# Designing a minibinder against a DUF1330 protein

A glycine lies on an exposed helix of the target, a DUF1330 domain-containing protein from a Rhodospirillaceae bacterium. Lacking a side chain, it leaves the backbone accessible, with charged residues and a stretch of strand nearby.

Target sequence: MACGYYVVELDVKHPEMMPRYRELIGPTLATFEGDVLAASENITHLEGEPAPLSRAVIIRFPSAEQAVAWFRSDDYAEALSIRDKACISRSYVVEGM

Starting binder, 89 residues: NELSEEEKREEFEELMERVEGIFETYKDIILKAKAKGSPSARYYMEMLAEILIGYAEELLEKYGADNPERKRRTEELVERLMKRLKELQ

Modelled complex:
């Protein structure tokens, strides 16, 4: 019924690691029915501190529970490990209406 | 450079095969996303392009700089796969 939104902001510190991350993440999103709605470095900061990191991604899942399940899945674990080493990240899941 | 020439050749072939496998996996994901009308199709196409460029750079730097045959094969593979990717649009 209600979908879930995974929202992440990130700064890439080790770009040489990102090809492997990209290779791994796609299949995991497909498996968990994640639908990427936005993925961009074109961010306009309007208000609030701290300012956003340099890139943002918004992924819609069938539910918030499915978004969290994906993030914590064995399927995503290797990609997440790479991202944690390569990036500074802030993320959360928001339940849709 | 810490690898023998034989080890470089083996790694080169393995990586070339891996790039083709990644392409086929993403192609299937892209086609499935397109069939659903999902905006993810464009995202996956952009990611695949970046993956191919990244592997092209690695292949050329690590295995092609001092080997014209490996350089040519890398350029031909990447050119062929990028053409196939554009055809998915």

The glycine is target G26, and the binder faces this site with its first two helices. All structures and binding effects here are computed, and however believable, none has been measured. Each mutant is built from, and compared with, the best design so far, called the incumbent.

## 1. R18F/Y26F/Y55V

What happens when R18F/Y26F/Y55V removes polar groups from the interface? Computed binding goes down sharply, with no reliable pose. Binder R18 loses the charge it paired with target E23, Y55 its hydroxyl bonded to E23, and Y26 its hydroxyl bonded to the backbone of target R22 and G26. Their effects cannot be separated.

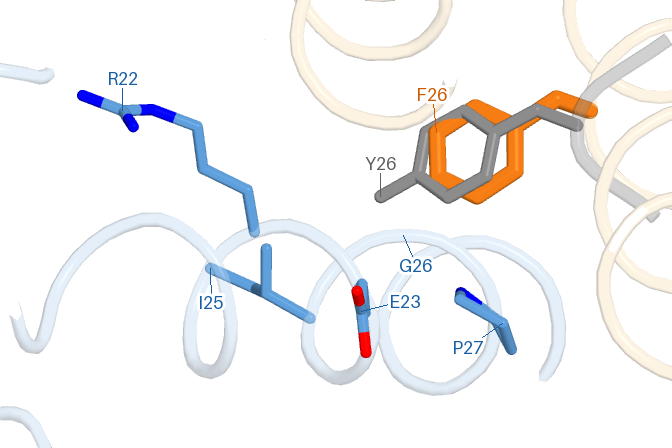
Y26F near target R22, E23 and G26, with the old side chain gray, the new one orange and target residues blue. The close-ups each come from a single predicted structure, whose polar contacts are dashed; the text goes by what most predictions agree on, which may be fewer bonds.

## 2. Y43E

How does Y43E fare on binder helix 2? It scores about level with the incumbent and is not kept. Tyrosine rests against target V36 and A39, whereas glutamate retains only V36.

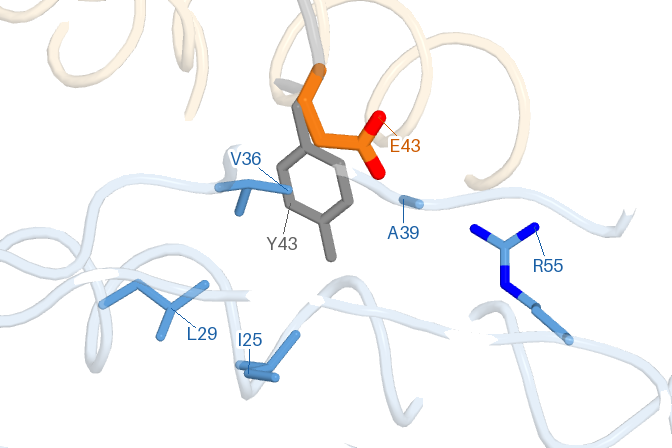
Y43E beside target V36 and A39.

## 3. S40D

What does S40D do near the start of helix 2? It is predicted to destabilize the complex. Aspartate keeps serine's hydrogen bond to the target V36 backbone, but neither it nor binder S38 bonds to target D35. Repulsion between neighboring carboxylates is a likely cause.

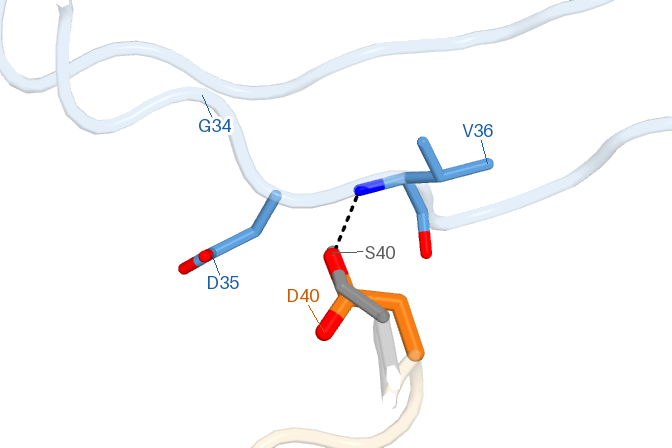
S40D beside target D35 and V36.

## 4. I51M

Does I51M, swapping hydrophobic residues on helix 2, matter? Computed binding goes up, and this becomes the incumbent. Methionine contacts target R22 and E23 as isoleucine did, perhaps fitting more easily without a branch. Binder I29 now reaches target G26 and binder P39 target L37, although binder R18 loses its salt bridge.

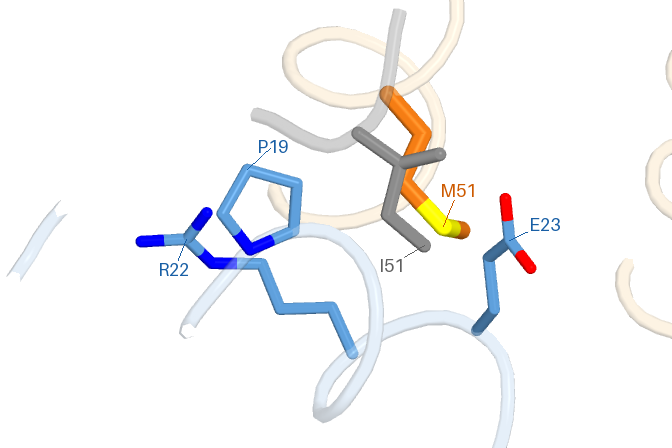
I51M near target P19, R22 and E23.

## 5. S40P

How does the complex respond to S40P? The mutant scores far below the incumbent and cannot be placed reliably. Proline lacks the hydroxyl and backbone NH of serine, so it probably cannot sustain the hydrogen bonds to target D35 and V36.

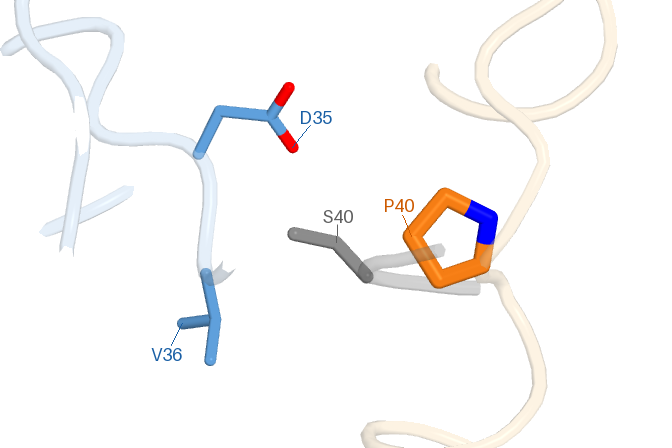
S40P overlaid on the earlier pose, beside target D35 and V36.

## 6. Y26L/P39I/M51E

What follows from Y26L/P39I/M51E? Computed binding drops steeply, leaving the pose uncertain. Leucine cannot reproduce binder Y26's hydrogen bonds, the proline against target L37 is replaced, and glutamate would sit near acidic target E23. Any of these might contribute.

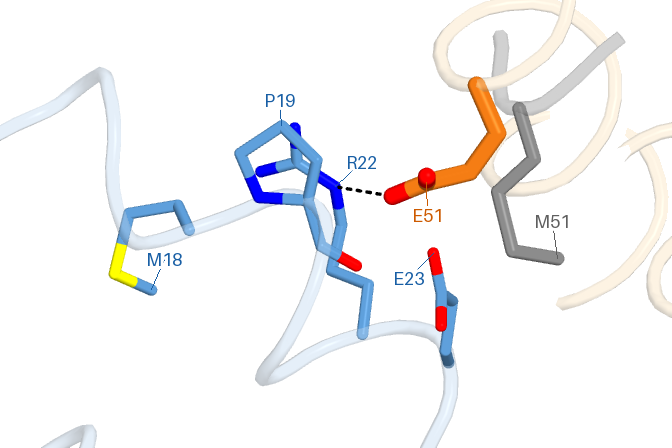
M51E near target P19, R22 and E23.

## 7. S40F/Y44R/M51G

Where does S40F/Y44R/M51G, all on helix 2, score? Far below the incumbent, without a dependable pose. Binder Y44 only grazed the target, but phenylalanine puts bulk where serine bonded to target D35, and glycine removes the side chain against target R22 and E23. No substitution can be singled out.

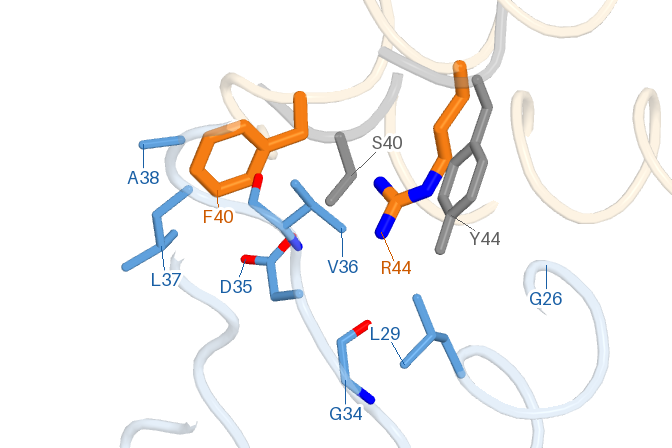
S40F/Y44R overlaid on the earlier pose, near target G26, D35 and V36.

## 8. I29L/S40T

What do the conservative substitutions I29L/S40T do? Together they are predicted to stabilize the complex, and both are carried forward. On helix 1, leucine stays against target G26 and P27 but leaves A30. Threonine preserves serine's hydrogen bonds and adds packing against target V36, plausibly through its methyl group. Binder Y44 now bonds to the target G26 backbone, and binder R18 regains its salt bridge, though some packing is lost elsewhere. The credit belongs to the pair.

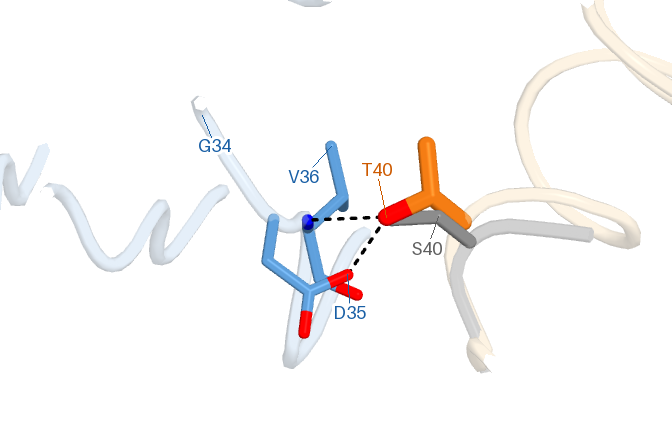
S40T beside target G34, D35 and V36.

## 9. E2N

Does E2N, in the binder's opening loop, have an effect? Computed binding hardly moves, and the incumbent stays. Neither side chain makes lasting contact with the target.

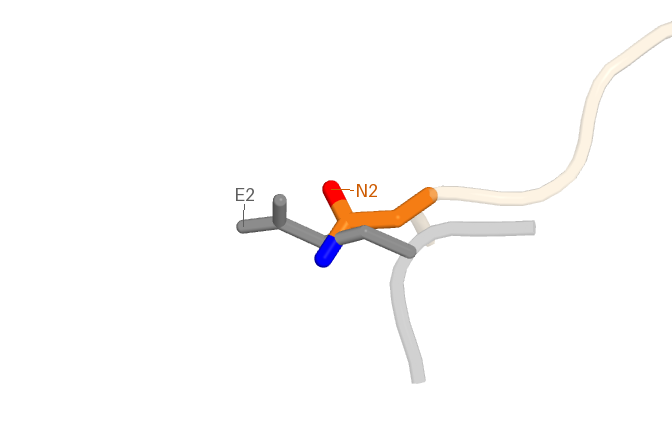
E2N, with no target residue close enough to draw.

## 10. I22V/Y26R/Y55M

How does I22V/Y26R/Y55M compare? It is predicted to destabilize the complex severely, and no trustworthy pose emerges. Binder I22 packed against target E23, while the tyrosines bonded to E23 and the target helix backbone. Losing their rings and hydroxyls is a plausible, unproven explanation.

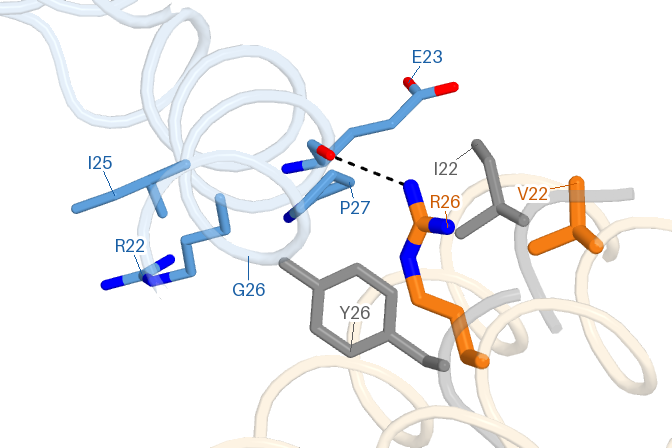
I22V/Y26R near target R22, E23 and G26.

## 11. E20P/M47Q/E50Q

What comes of E20P/M47Q/E50Q? It scores above the incumbent and replaces it. Both helix 2 glutamines lie against target R22, as their predecessors did, and binder position 20 has no steady target contact before or after. The contacts do not explain the gain, and proline ordinarily strains a helix.

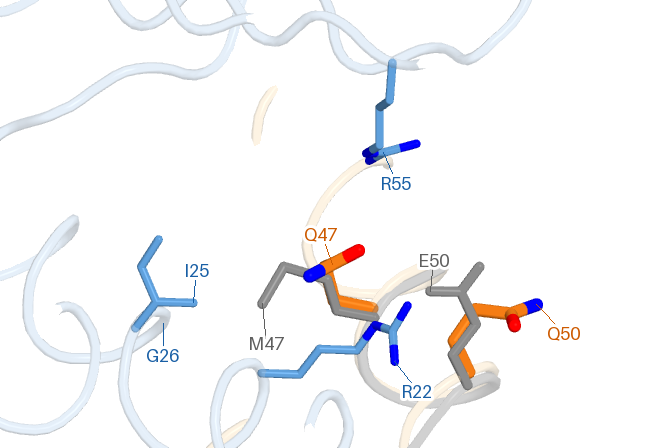
M47Q/E50Q near target R22 and I25.

## 12. T40S/Y43E

What if T40S/Y43E pairs the original serine with a glutamate? Computed binding falls a long way, and the pose becomes unreliable. Threonine's methyl and tyrosine's ring are both removed from positions contacting target V36, which may loosen the hold on that strand.

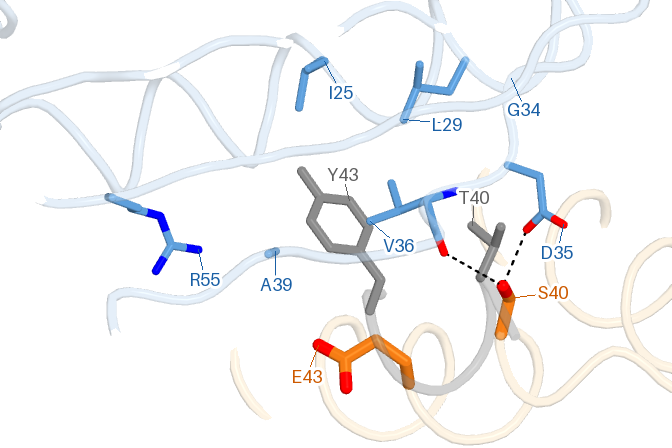
T40S/Y43E beside target D35, V36 and A39.

## 13. R18I/Y26R/M51K

How does redistributing positive charge through R18I/Y26R/M51K turn out? The mutant scores far below the incumbent, with no convincing placement. It removes the arginine paired with target E23 and the tyrosine over target G26. The new charges might also repel target R22.

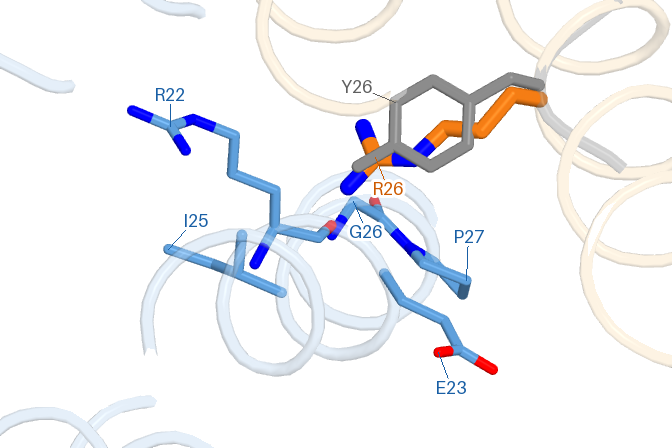
Y26R overlaid on the earlier pose, near target R22, E23 and G26.

## 14. D66G

Does the loop substitution D66G shift anything? Predicted stability is essentially unchanged, and it is not adopted. Neither residue engages the target steadily.

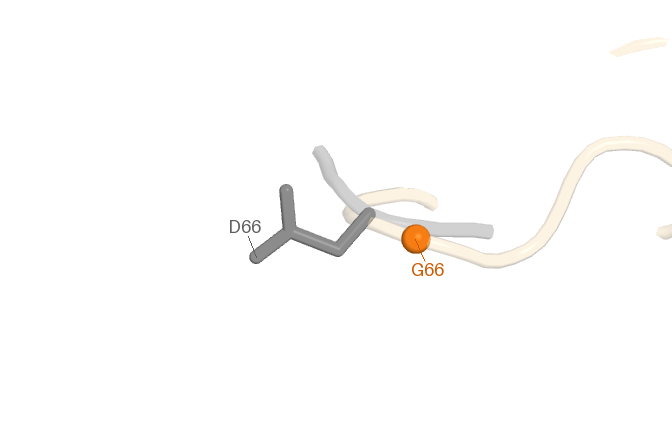
D66G, with no target residue within drawing range.

## 15. Y43E

What does Y43E alone do to the present incumbent? Computed binding goes down drastically, with no reliable pose. The ring against target V36 and A39 was dispensable in mutant 2, so the intervening substitutions appear to have made the design depend on it, or made glutamate less tolerable. The contacts do not reveal why. Y43E could therefore account for mutant 12's decline without T40S.

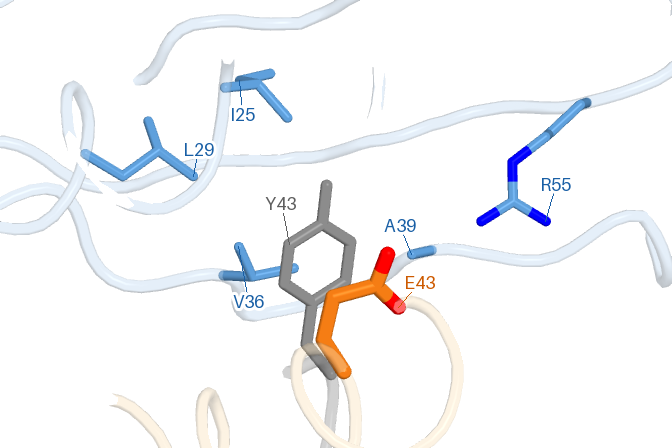
Y43E near target L29, V36 and A39.

## 16. R18G/Y43F/Y44T

What is the effect of R18G/Y43F/Y44T? It is predicted to destabilize the complex greatly, leaving its arrangement in doubt. Binder position 43 remains aromatic, but the side chains bonding to target E23 and the G26 backbone are replaced. Glycine may also weaken helix 1; the causes remain entangled.

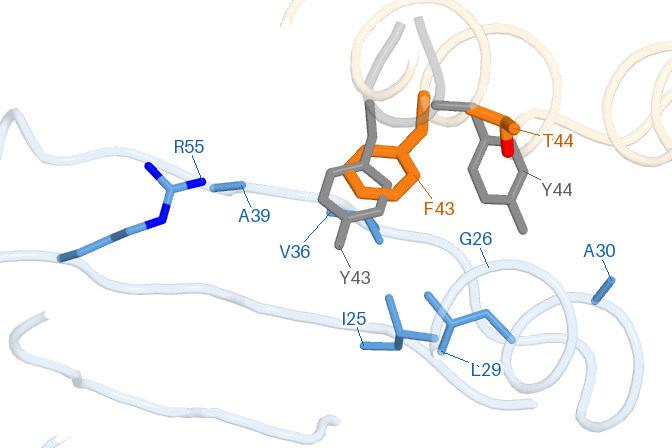
Y43F/Y44T near target G26, L29 and V36.

## 17. E76A

Does E76A on helix 3 make a difference? It scores on a par with the incumbent, which stays. This binder position has no persistent target contact with either residue.

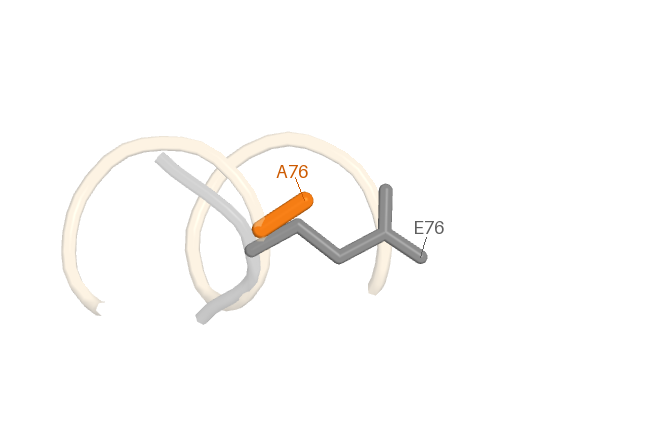
E76A, with no target residue near enough to show.

## 18. I22A

What happens when I22A trims a side chain on helix 1? Computed binding goes up, and the substitution is kept. Alanine still touches target E23, while binder R18 gains packing against E23 and binder Y26 against target R22. The smaller residue may let its neighbors settle closer.

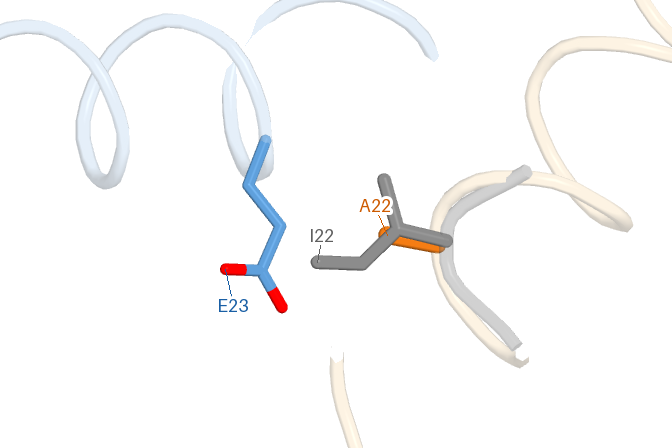
I22A beside target E23.

## What the predictions favor

Mutant 18 is the overall best and scores far above the start. It carries E20P/I22A/I29L/S40T/M47Q/E50Q/I51M, and its interface is predicted with confidence.

Final binder: NELSEEEKREEFEELMERVPGAFETYKDLILKAKAKGSPTARYYMEQLAQMLIGYAEELLEKYGADNPERKRRTEELVERLMKRLKELQ

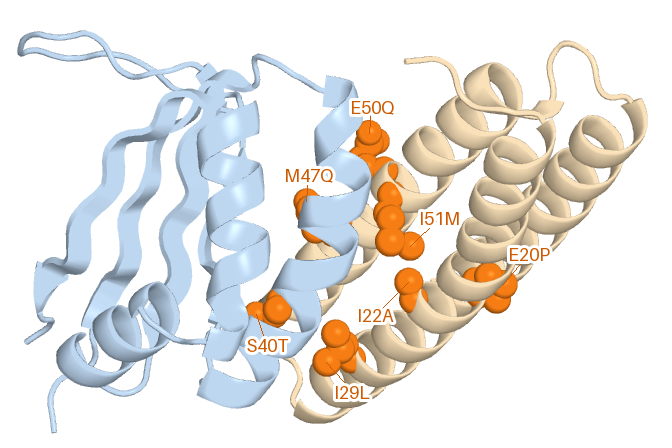
The final complex, with the target pale blue, the binder pale orange and side chains that differ from the start as orange spheres.

Along the target helix, the predictions favor binder tyrosines at 26 and 44, which cover target G26 and hydrogen-bond to exposed backbone. Binder R18 and Y55 supply a positive charge and a hydroxyl for target E23. These positions were changed only in combinations, so their individual importance is inferred.

Nearby, the binder does better with small alanine at 22 and flexible methionine at 51 than with isoleucine, each shown by a single substitution. Binder L29 lies against target G26 and P27, and binder Q47 and Q50 against target R22, with Q47 also hydrogen-bonding to it in the final model. These arrived in groups, as did binder P20, and earn no separate credit.

At the target strand, the predictions favor small hydroxyl-bearing residues, binder S38 and T40, facing target D35, and binder Y43 against target L29, V36 and A39. They disfavor aspartate or proline at binder position 40, glutamate at 43 in the later design, and combinations that strip out the hydrogen-bonding tyrosines. The single substitutions away from the interface leave computed binding about where it was.